Target, a CesT family type III secretion system chaperone from Paraburkholderia: MSTDAMERALAELGKLIGIPDLTFGGDGISHLKGDKQQQLAIKRDDRNYRLVVVGLVALALPEWLDRAVIEELLALGLSPLRDDGAGVGLDSSSGAIVLHQSFRLDQNDAEQLRDGLVQFIGLQTHWSERLSFATMDTLT

Starting binder, a nanobody (VHH): QVQLQESGGGLVQAGGSLRLSCVASGRPVEDLPIVWFRQAPGKERKFVAAIQGGRIDYAESVKGRFTISRDNAKNTVHLQMNSLKPEDTAVYYCHSPQGGFLRHYWGKGTQVTVSS

Predicted starting complex, target first:
């Protein structure tokens, strides 16, 4: 069993979500897949005593997006400030669209982390599907 | 740690074909999202094709000409490029953002040159 609090928190989360021996790699990151093959990672942030969850929504930015979709993504970007919710960002080097959310360990027990992760994966799935249907038409 | 290496580039006349390979190490390729990008001199990198699990996506400019596939036994993703055009000339990179949100796993690139 790990003796540090971040490893213990991750291990307890793993028990609740059915992944025995969930642990950080040498880079402080644990990679997970959800039941529908969602790609996500959990990074330890010891400085701020938190876990940072990152989920891939799109592998590349579509060449053209409906304005309404863009506006919704921008609005989502403010959620961490307004509701402590998940935010969205663009990795400009690859065009990947990612969802992210922080969970402070002094504010979340293992059940709250599990519930937060479940909600995060739900949002990740929603946007992954949404962007699949918003893929640009051949006219451009 | 994931490592990616491209191969299969070269010089080819317009209308010709090339097959690029991206060999992965460190993790099974079936667990990695793999994206091909290309970059012409002085241009931004542009998306070409991606494979993630059973889902495949192509840029519109290459649909019908390029085919991406995965060979799990060789831990390799291939990009079959047919009906090549001079505008396909670029350095082609394979990339995995799943392992690289905080670190990006890029290959070194392989040059494809299509002469008219």
């Amino acid at each position: 069993m790990s003796t540090d609090a971040m490893e213990r928190a991750l291990a307890e989360l793993g028990k609740l979500i059915g992944i025995p021996d969930l642990t950080f790699g040498g880079d402080g990151i644990s990679h997970l897949k959800g039941d529908k093959q969602q790609q996500l990672a959990i990074k330890r942030d010891d400085r701020n005593y938190r876990l940072v969850v990152v989920g891939l929504v799109a592998l590349a930015l579509p060449e053209w997006l409906d304005r309404a979709v863009i506006e919704e993504l921008l609005a989502l970007g403010l959620s961490p400030l307004r509701d402590d919710g998940a935010g969205v960002g663009l990795d400009s080097s690859s065009g990947a669209i990612v969802l992210h959310q922080s969970f402070r360990l002094d504010q979340n027990d293992a059940e709250q982390l599990r519930d937060g992760l479940v909600q995060f994966i739900g949002l990740q799935t929603h946007w992954s599907e949404r962007l699949s249907f918003a893929t640009m038409d051949t006219l451009t | 740690q994931v490592q990616l290496q491209e191969s299969g580039g070269g010089l080819v006349q317009a209308g010709g074909s090339l097959r690029l390979s991206c060999v992965a190490s460190g993790r099974p390729v079936e667990d990695l999202p793999i994206v091909w990008f290309r970059q012409a001199p002085g241009k931004e990198r542009k998306f070409v094709a991606a494979i993630q699990g059973g889902r495949i996506d192509y840029a519109e400019s290459v649909k019908g000409r390029f085919t991406i596939s995965r060979d799990n036994a060789k831990n390799t993703v291939h990009l079959q490029m047919n009906s090549l055009k001079p505008e396909d000339t670029a350095v082609y990179y394979c990339h995995s953002p799943q392992g690289g949100f905080l670190r990006h796993y890029w290959g070194k690139g392989t040059q494809v040159t299509v002469s008219s």

The site is mainly a surface of β-strands, with nonpolar target residues such as I29, V54 and V98 among polar ones such as K33, Q39 and K43. It extends to loops around L59 and S94 and to S132 on a helix. The nanobody meets it with all three CDR loops and part of its framework.

Nothing here is measured: every structure and outcome is a prediction. Numbering runs sequentially along each chain, not by an antibody scheme. Mutations are always in the binder, and each variant is built on and compared with the working design, the best one so far.

## Variant 1

Q: How would you characterise the effect of P28L, R103S and H104S together?

A: Predicted binding improves, and all three are kept. In CDR3, H104 gives up a hydrogen bond to target D91 and R103 a faint contact with target D27. Neither serine engages the target steadily, nor does CDR1 position 28 before or after. Binder P33 picks up target Q39, but the contacts do not clearly explain the gain.

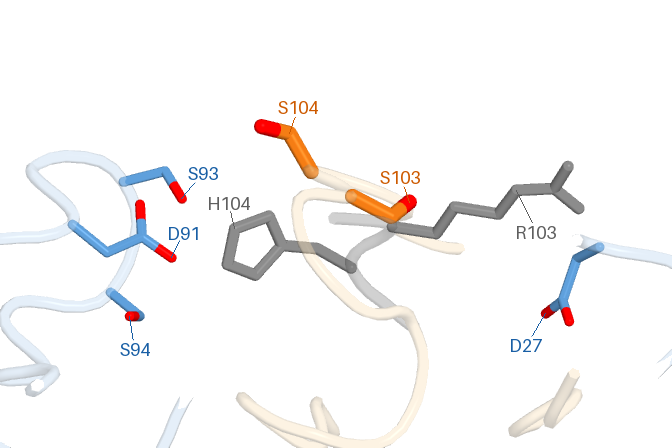
H104S and R103S near target D27, D91, S93 and S94, with old side chains gray, new ones orange and target residues blue. Only one of the repeated predictions is pictured each time, with dashes for its possible hydrogen bonds; the text follows the consensus of the predictions, so the two can differ.

## Variant 2

Q: Is D31N bad news for binding?

A: Yes, predicted binding suffers badly. D31, in CDR1, forms a salt bridge with target K33, and the variant cannot be placed reliably on the target. Asparagine is nearly the same size but neutral, which suggests the charge matters.

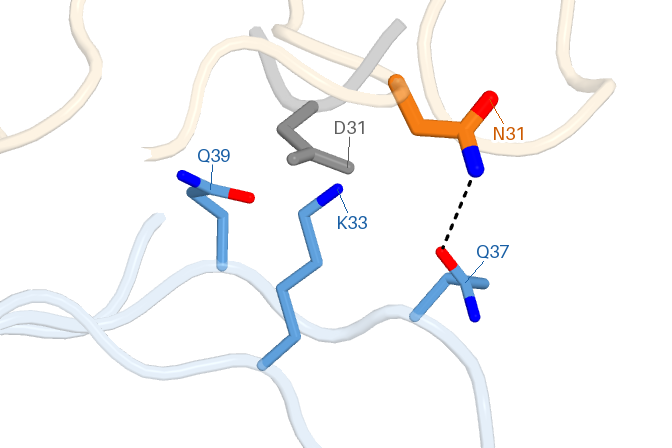
D31N beside target K33, Q37 and Q39.

## Variant 3

Q: Might L102W with S104T be expected to bind more poorly?

A: No; predicted binding is similar, so neither is kept. In CDR3, L102 only grazes target K43, whereas tryptophan spreads over target I29, A41, K43, V52 and V54. T104 adds a light touch on target S93. Wider contact does not automatically make a better design.

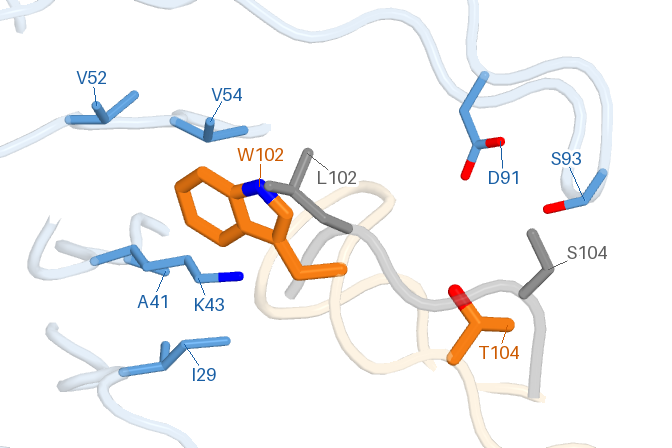
L102W and S104T with target I29, A41, K43, V52, V54 and S93.

## Variant 4

Q: What is the outcome of Q52S with R55Q?

A: Predicted binding is impaired. In CDR2, Q52 rests against target L59 and R55 hydrogen-bonds to target S132. With both shortened, no dependable binding pose emerges. Lost reach is a possible cause, but the two effects cannot be separated.

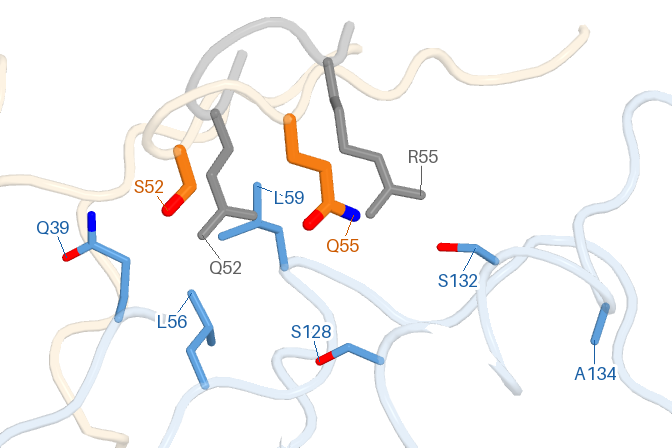
Q52S and R55Q near target Q39, L59 and S132.

## Variant 5

Q: Do Q52Y, R55S and F101P together spell trouble?

A: Yes, modelled binding falls. The binder repositions: Y52 meets target Q39 instead of L59, and S55 lacks the bond to target S132. In CDR3, F101 lies against target K43 and V54, while proline meets target V98. Losing the aromatic ring may contribute, though no mutation is isolated.

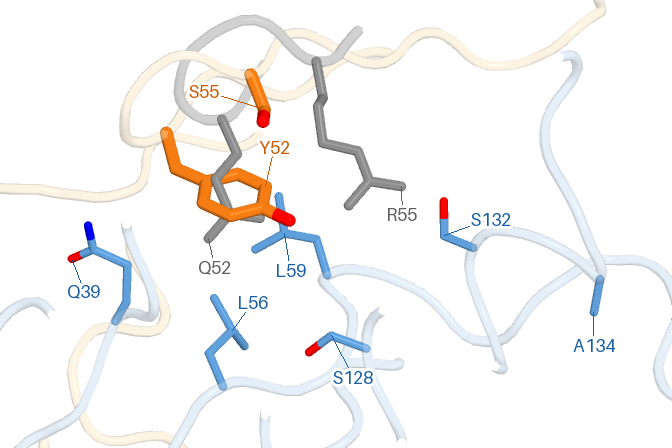
Q52Y and R55S near target Q39, L59 and S132.

## Variant 6

Q: Might the D31Y variant bind more poorly?

A: Yes, much poorer binding is expected. The salt bridge to target K33 is lost, and the complex has no trustworthy arrangement. An aromatic ring can interact favorably with lysine, but here it apparently cannot replace a carboxylate.

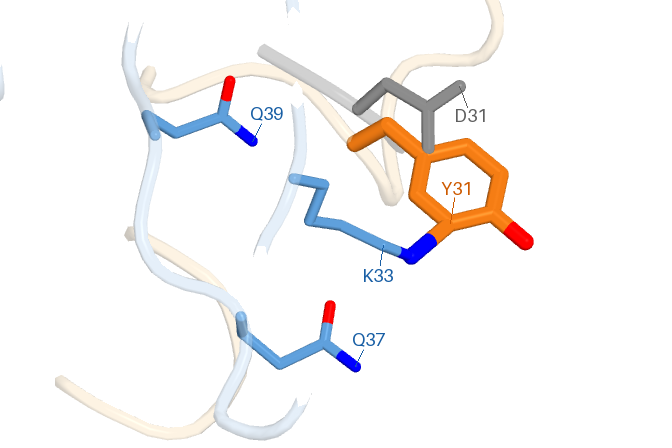
D31Y beside target K33, Q37 and Q39.

## Variant 7

Q: How does D31T with P33D turn out?

A: Predicted binding is severely impaired. Threonine removes the charge paired with target K33, and aspartate replaces the CDR1 proline that sits against target Q39 and L59. The pose becomes uncertain. An acid two positions along evidently offers no rescue, and may itself be unwelcome beside leucine.

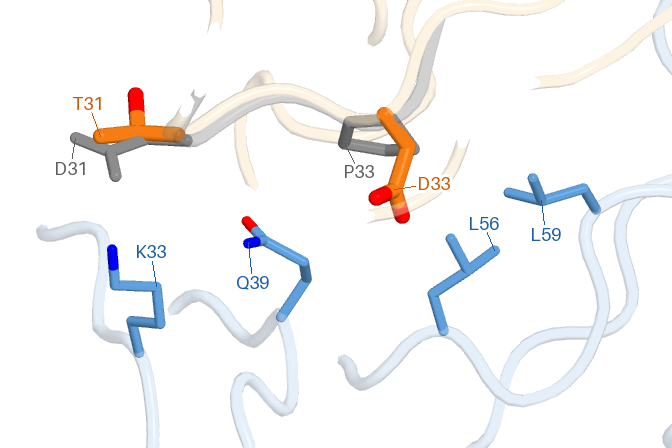
P33D and D31T, laid onto the earlier design's pose, with target K33, Q39, L56 and L59.

## Variant 8

Q: Is D31W bad news?

A: Yes, computed binding drops steeply. Tryptophan cannot make the salt bridge to target K33, and again no reliable pose is found. Small or large, the neutral replacements share this result, pointing to the missing charge more than to size.

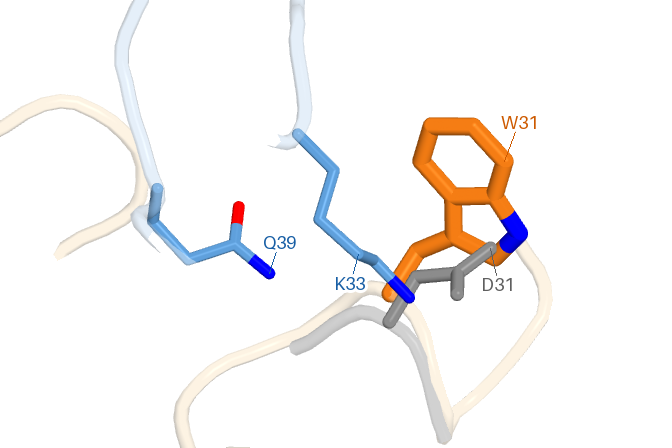
D31W beside target K33 and Q39.

## Variant 9

Q: Should we expect P33S to bind more poorly?

A: Yes, predicted binding weakens. Proline fits against target Q39 and L59, whereas serine only brushes these and target L56. Binder R55 also loses its bond to target S132. Proline probably supplies both a nonpolar surface for the leucine and stiffness for CDR1.

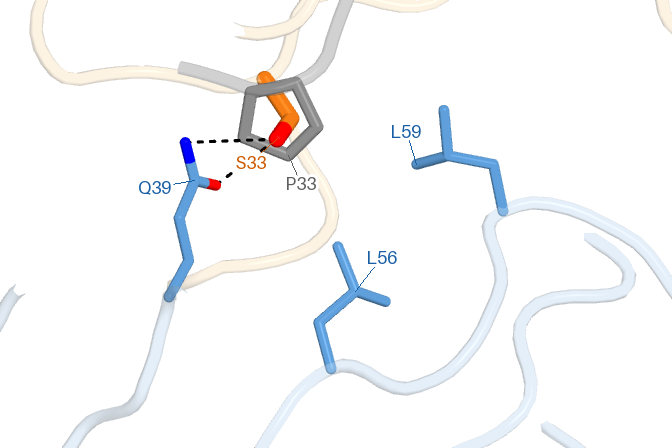
P33S with target Q39, L56 and L59.

## Variant 10

Q: How would you characterise Q98L?

A: Predicted binding improves, and L98 joins the working design. This CDR3 glutamine only skims target H31, Q39, L40, V54 and L56; leucine settles against all but H31. The binder adjusts its position, L102 gaining target V98 and framework F47 leaving target A60. A nonpolar side chain likely suits this largely hydrophobic patch better than an amide.

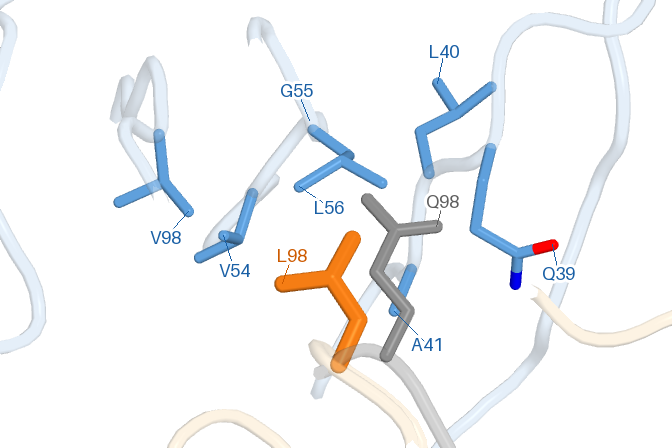
Q98L among target Q39, L40, V54 and L56.

## Variant 11

Q: Does R55L hurt binding?

A: No, the prediction is about neutral, and R55 stays. Leucine drops the hydrogen bond to target S132 and makes no lasting contact of its own. That bond seems dispensable here, so its loss is a doubtful explanation for the earlier setbacks.

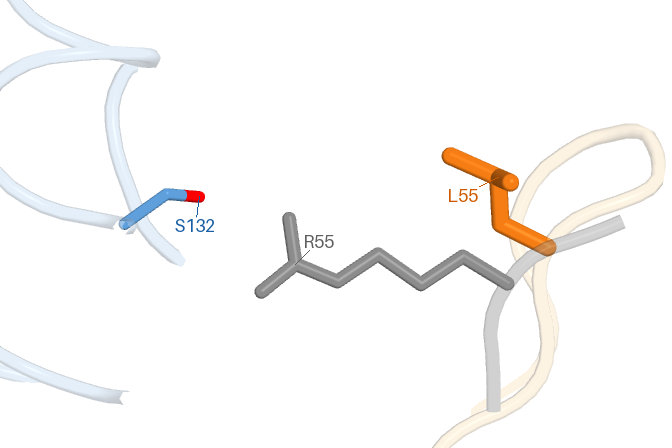
R55L near target S132.

## Variant 12

Q: Might P97G with S103T bind more poorly?

A: Yes, far poorer binding is expected. In CDR3, glycine loses proline's contact with target A96, and position 103 moves from the edge of target S93 to target I29 and H31. In the altered pose, CDR1 gains some contacts but binder R27 leaves target H31, and F101 leaves target I29 and A41. Glycine may loosen the loop, though neither mutation is tested alone.

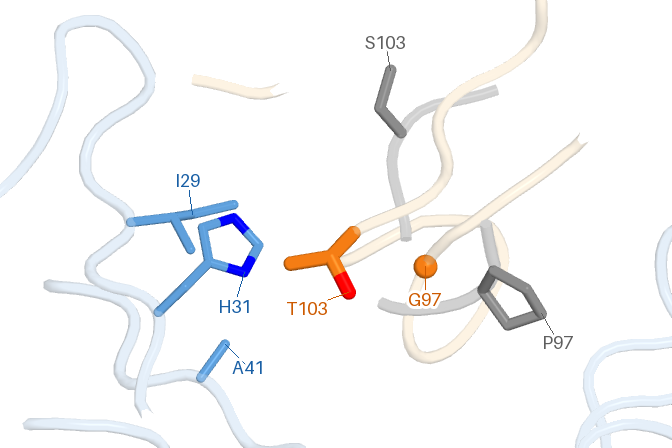
S103T and P97G, with the old binder laid onto the new pose, near target I29, H31 and A41.

## Variant 13

Q: What is the combined outcome of L28P, F101I and S103E?

A: Predicted binding is strongly impaired. F101 covers target I29, A41, K43, V52 and V54, but the binder resettles with I101 against target D91 and V98. Binder P97 loses target A96, and position 28 still makes no steady contact. E103 meets target I29 and forms a salt bridge with target K43, which apparently cannot offset the rearrangement.

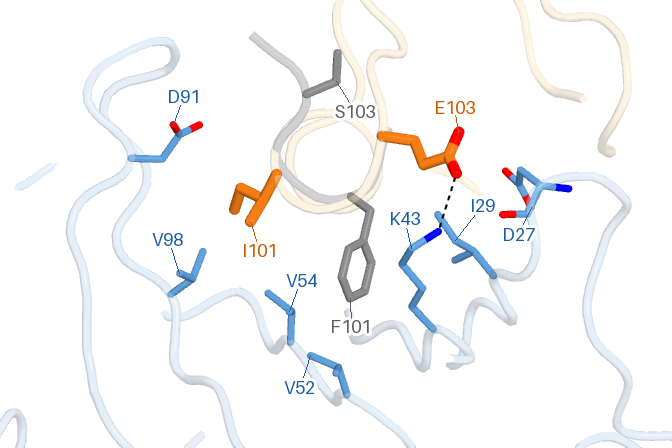
F101I and S103E with target I29, K43, V52, V54, D91 and V98.

## Variant 14

Q: Is Q52N with P97V bad news?

A: No, good news: predicted binding rises, and both are carried forward. Binder Q52 has only glancing contacts with target Q39, L56 and L59, while the shorter asparagine hydrogen-bonds to Q39. V97 retains proline's contact with target A96 and adds target D91. Binder F101 also extends to target I42 and V53. Either mutation, or both, could be responsible.

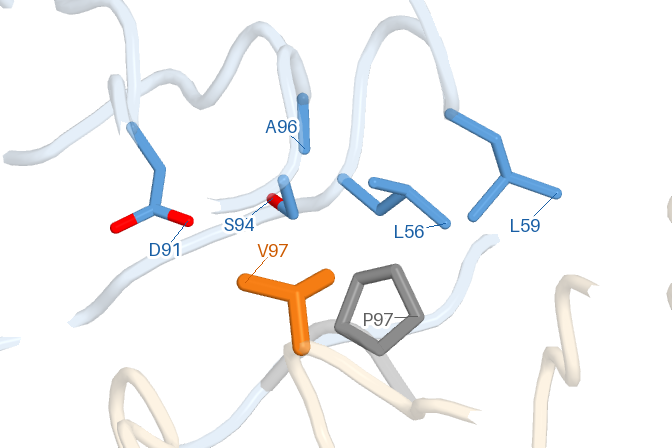
P97V near target D91, S94 and A96.

## Variant 15

Q: Might I34L, G54K and F101I together bind more poorly?

A: Yes, binding is expected to be much poorer. I101 keeps target I29, A41, K43 and V54 but loses I42, V52 and V53. CDR1 position 34 stays out of steady contact, and K54 in CDR2 just reaches target Q37. Binder L102 leaves target V54 and binder W106 leaves target S93. Gains in CDR1, including a salt bridge from binder R27 to target D27, do not compensate.

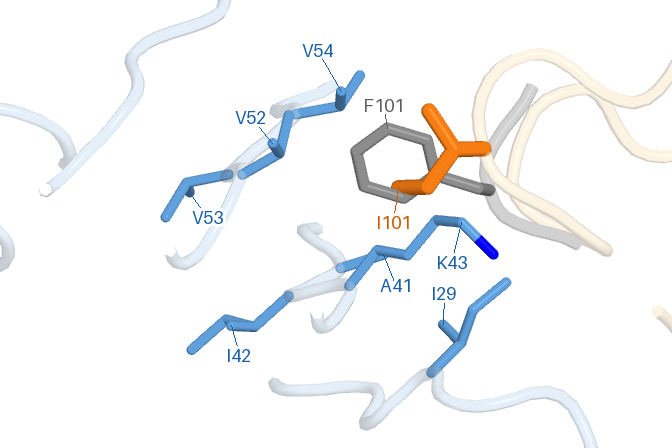
F101I with target I29, A41, I42, K43 and V52 to V54.

## Variant 16

Q: What does F101I do by itself?

A: Predicted binding is impaired. Isoleucine holds target A41, K43 and V54 but gives up I29, I42, V52 and V53. Binder R27 pairs with target D27 and the L98 backbone hydrogen-bonds to target H31, yet the broad, flat ring appears to be worth more. The drop is smaller than in variant 15, suggesting that I34L, G54K or both add harm there.

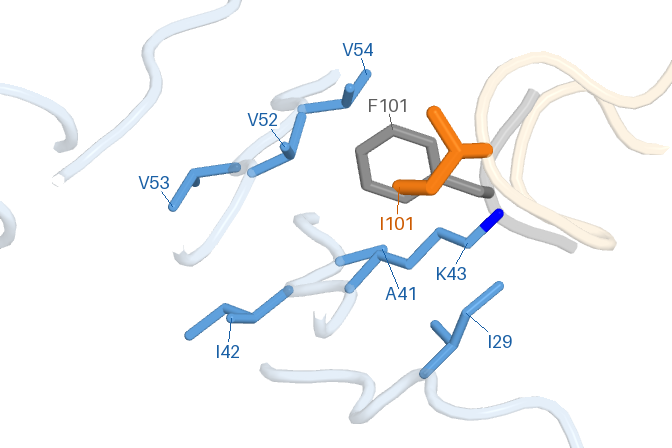
F101I alone, with target I29, A41, I42, K43 and V52 to V54.

## What the target wants

The best design overall is variant 14, carrying P28L, Q52N, P97V, Q98L, R103S and H104S. It is predicted to bind far better than the start, with a confidently modelled interface.

Final sequence: QVQLQESGGGLVQAGGSLRLSCVASGRLVEDLPIVWFRQAPGKERKFVAAINGGRIDYAESVKGRFTISRDNAKNTVHLQMNSLKPEDTAVYYCHSVLGGFLSSYWGKGTQVTVSS

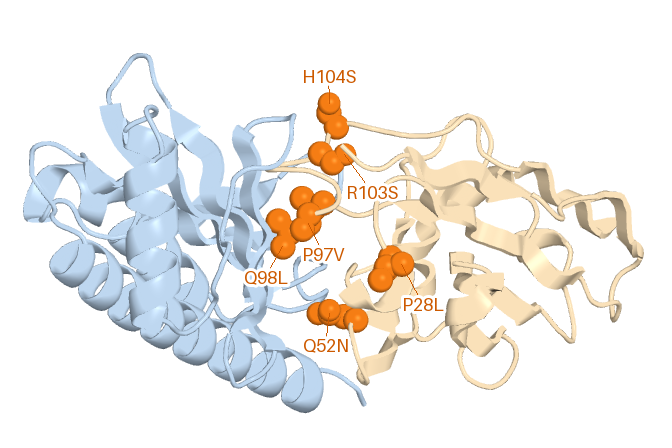
The final complex, with the target pale blue, the binder pale orange and side chains that differ from the start as orange spheres.

The predictions favor three anchors in the binder: a negatively charged D31 facing target K33, P33 against target Q39, L56 and L59, and an aromatic F101 across the strands bearing target I29, A41 and V52 to V54. They also favor nonpolar L98 by target Q39 and, as a pair, N52 bonding to target Q39 with V97 against target D91 and A96. Binder R27, V35, L102 and framework F37, F47 and W106 complete the interface, although their separate contributions are not established.

The predictions argue against neutral residues at binder position 31, serine at 33 and isoleucine at 101, with a less certain warning against glycine at 97. The hydrogen bonds from binder R55 and H104 appear optional, and extra contacts or salt bridges are not expected to make up for a weakened anchor.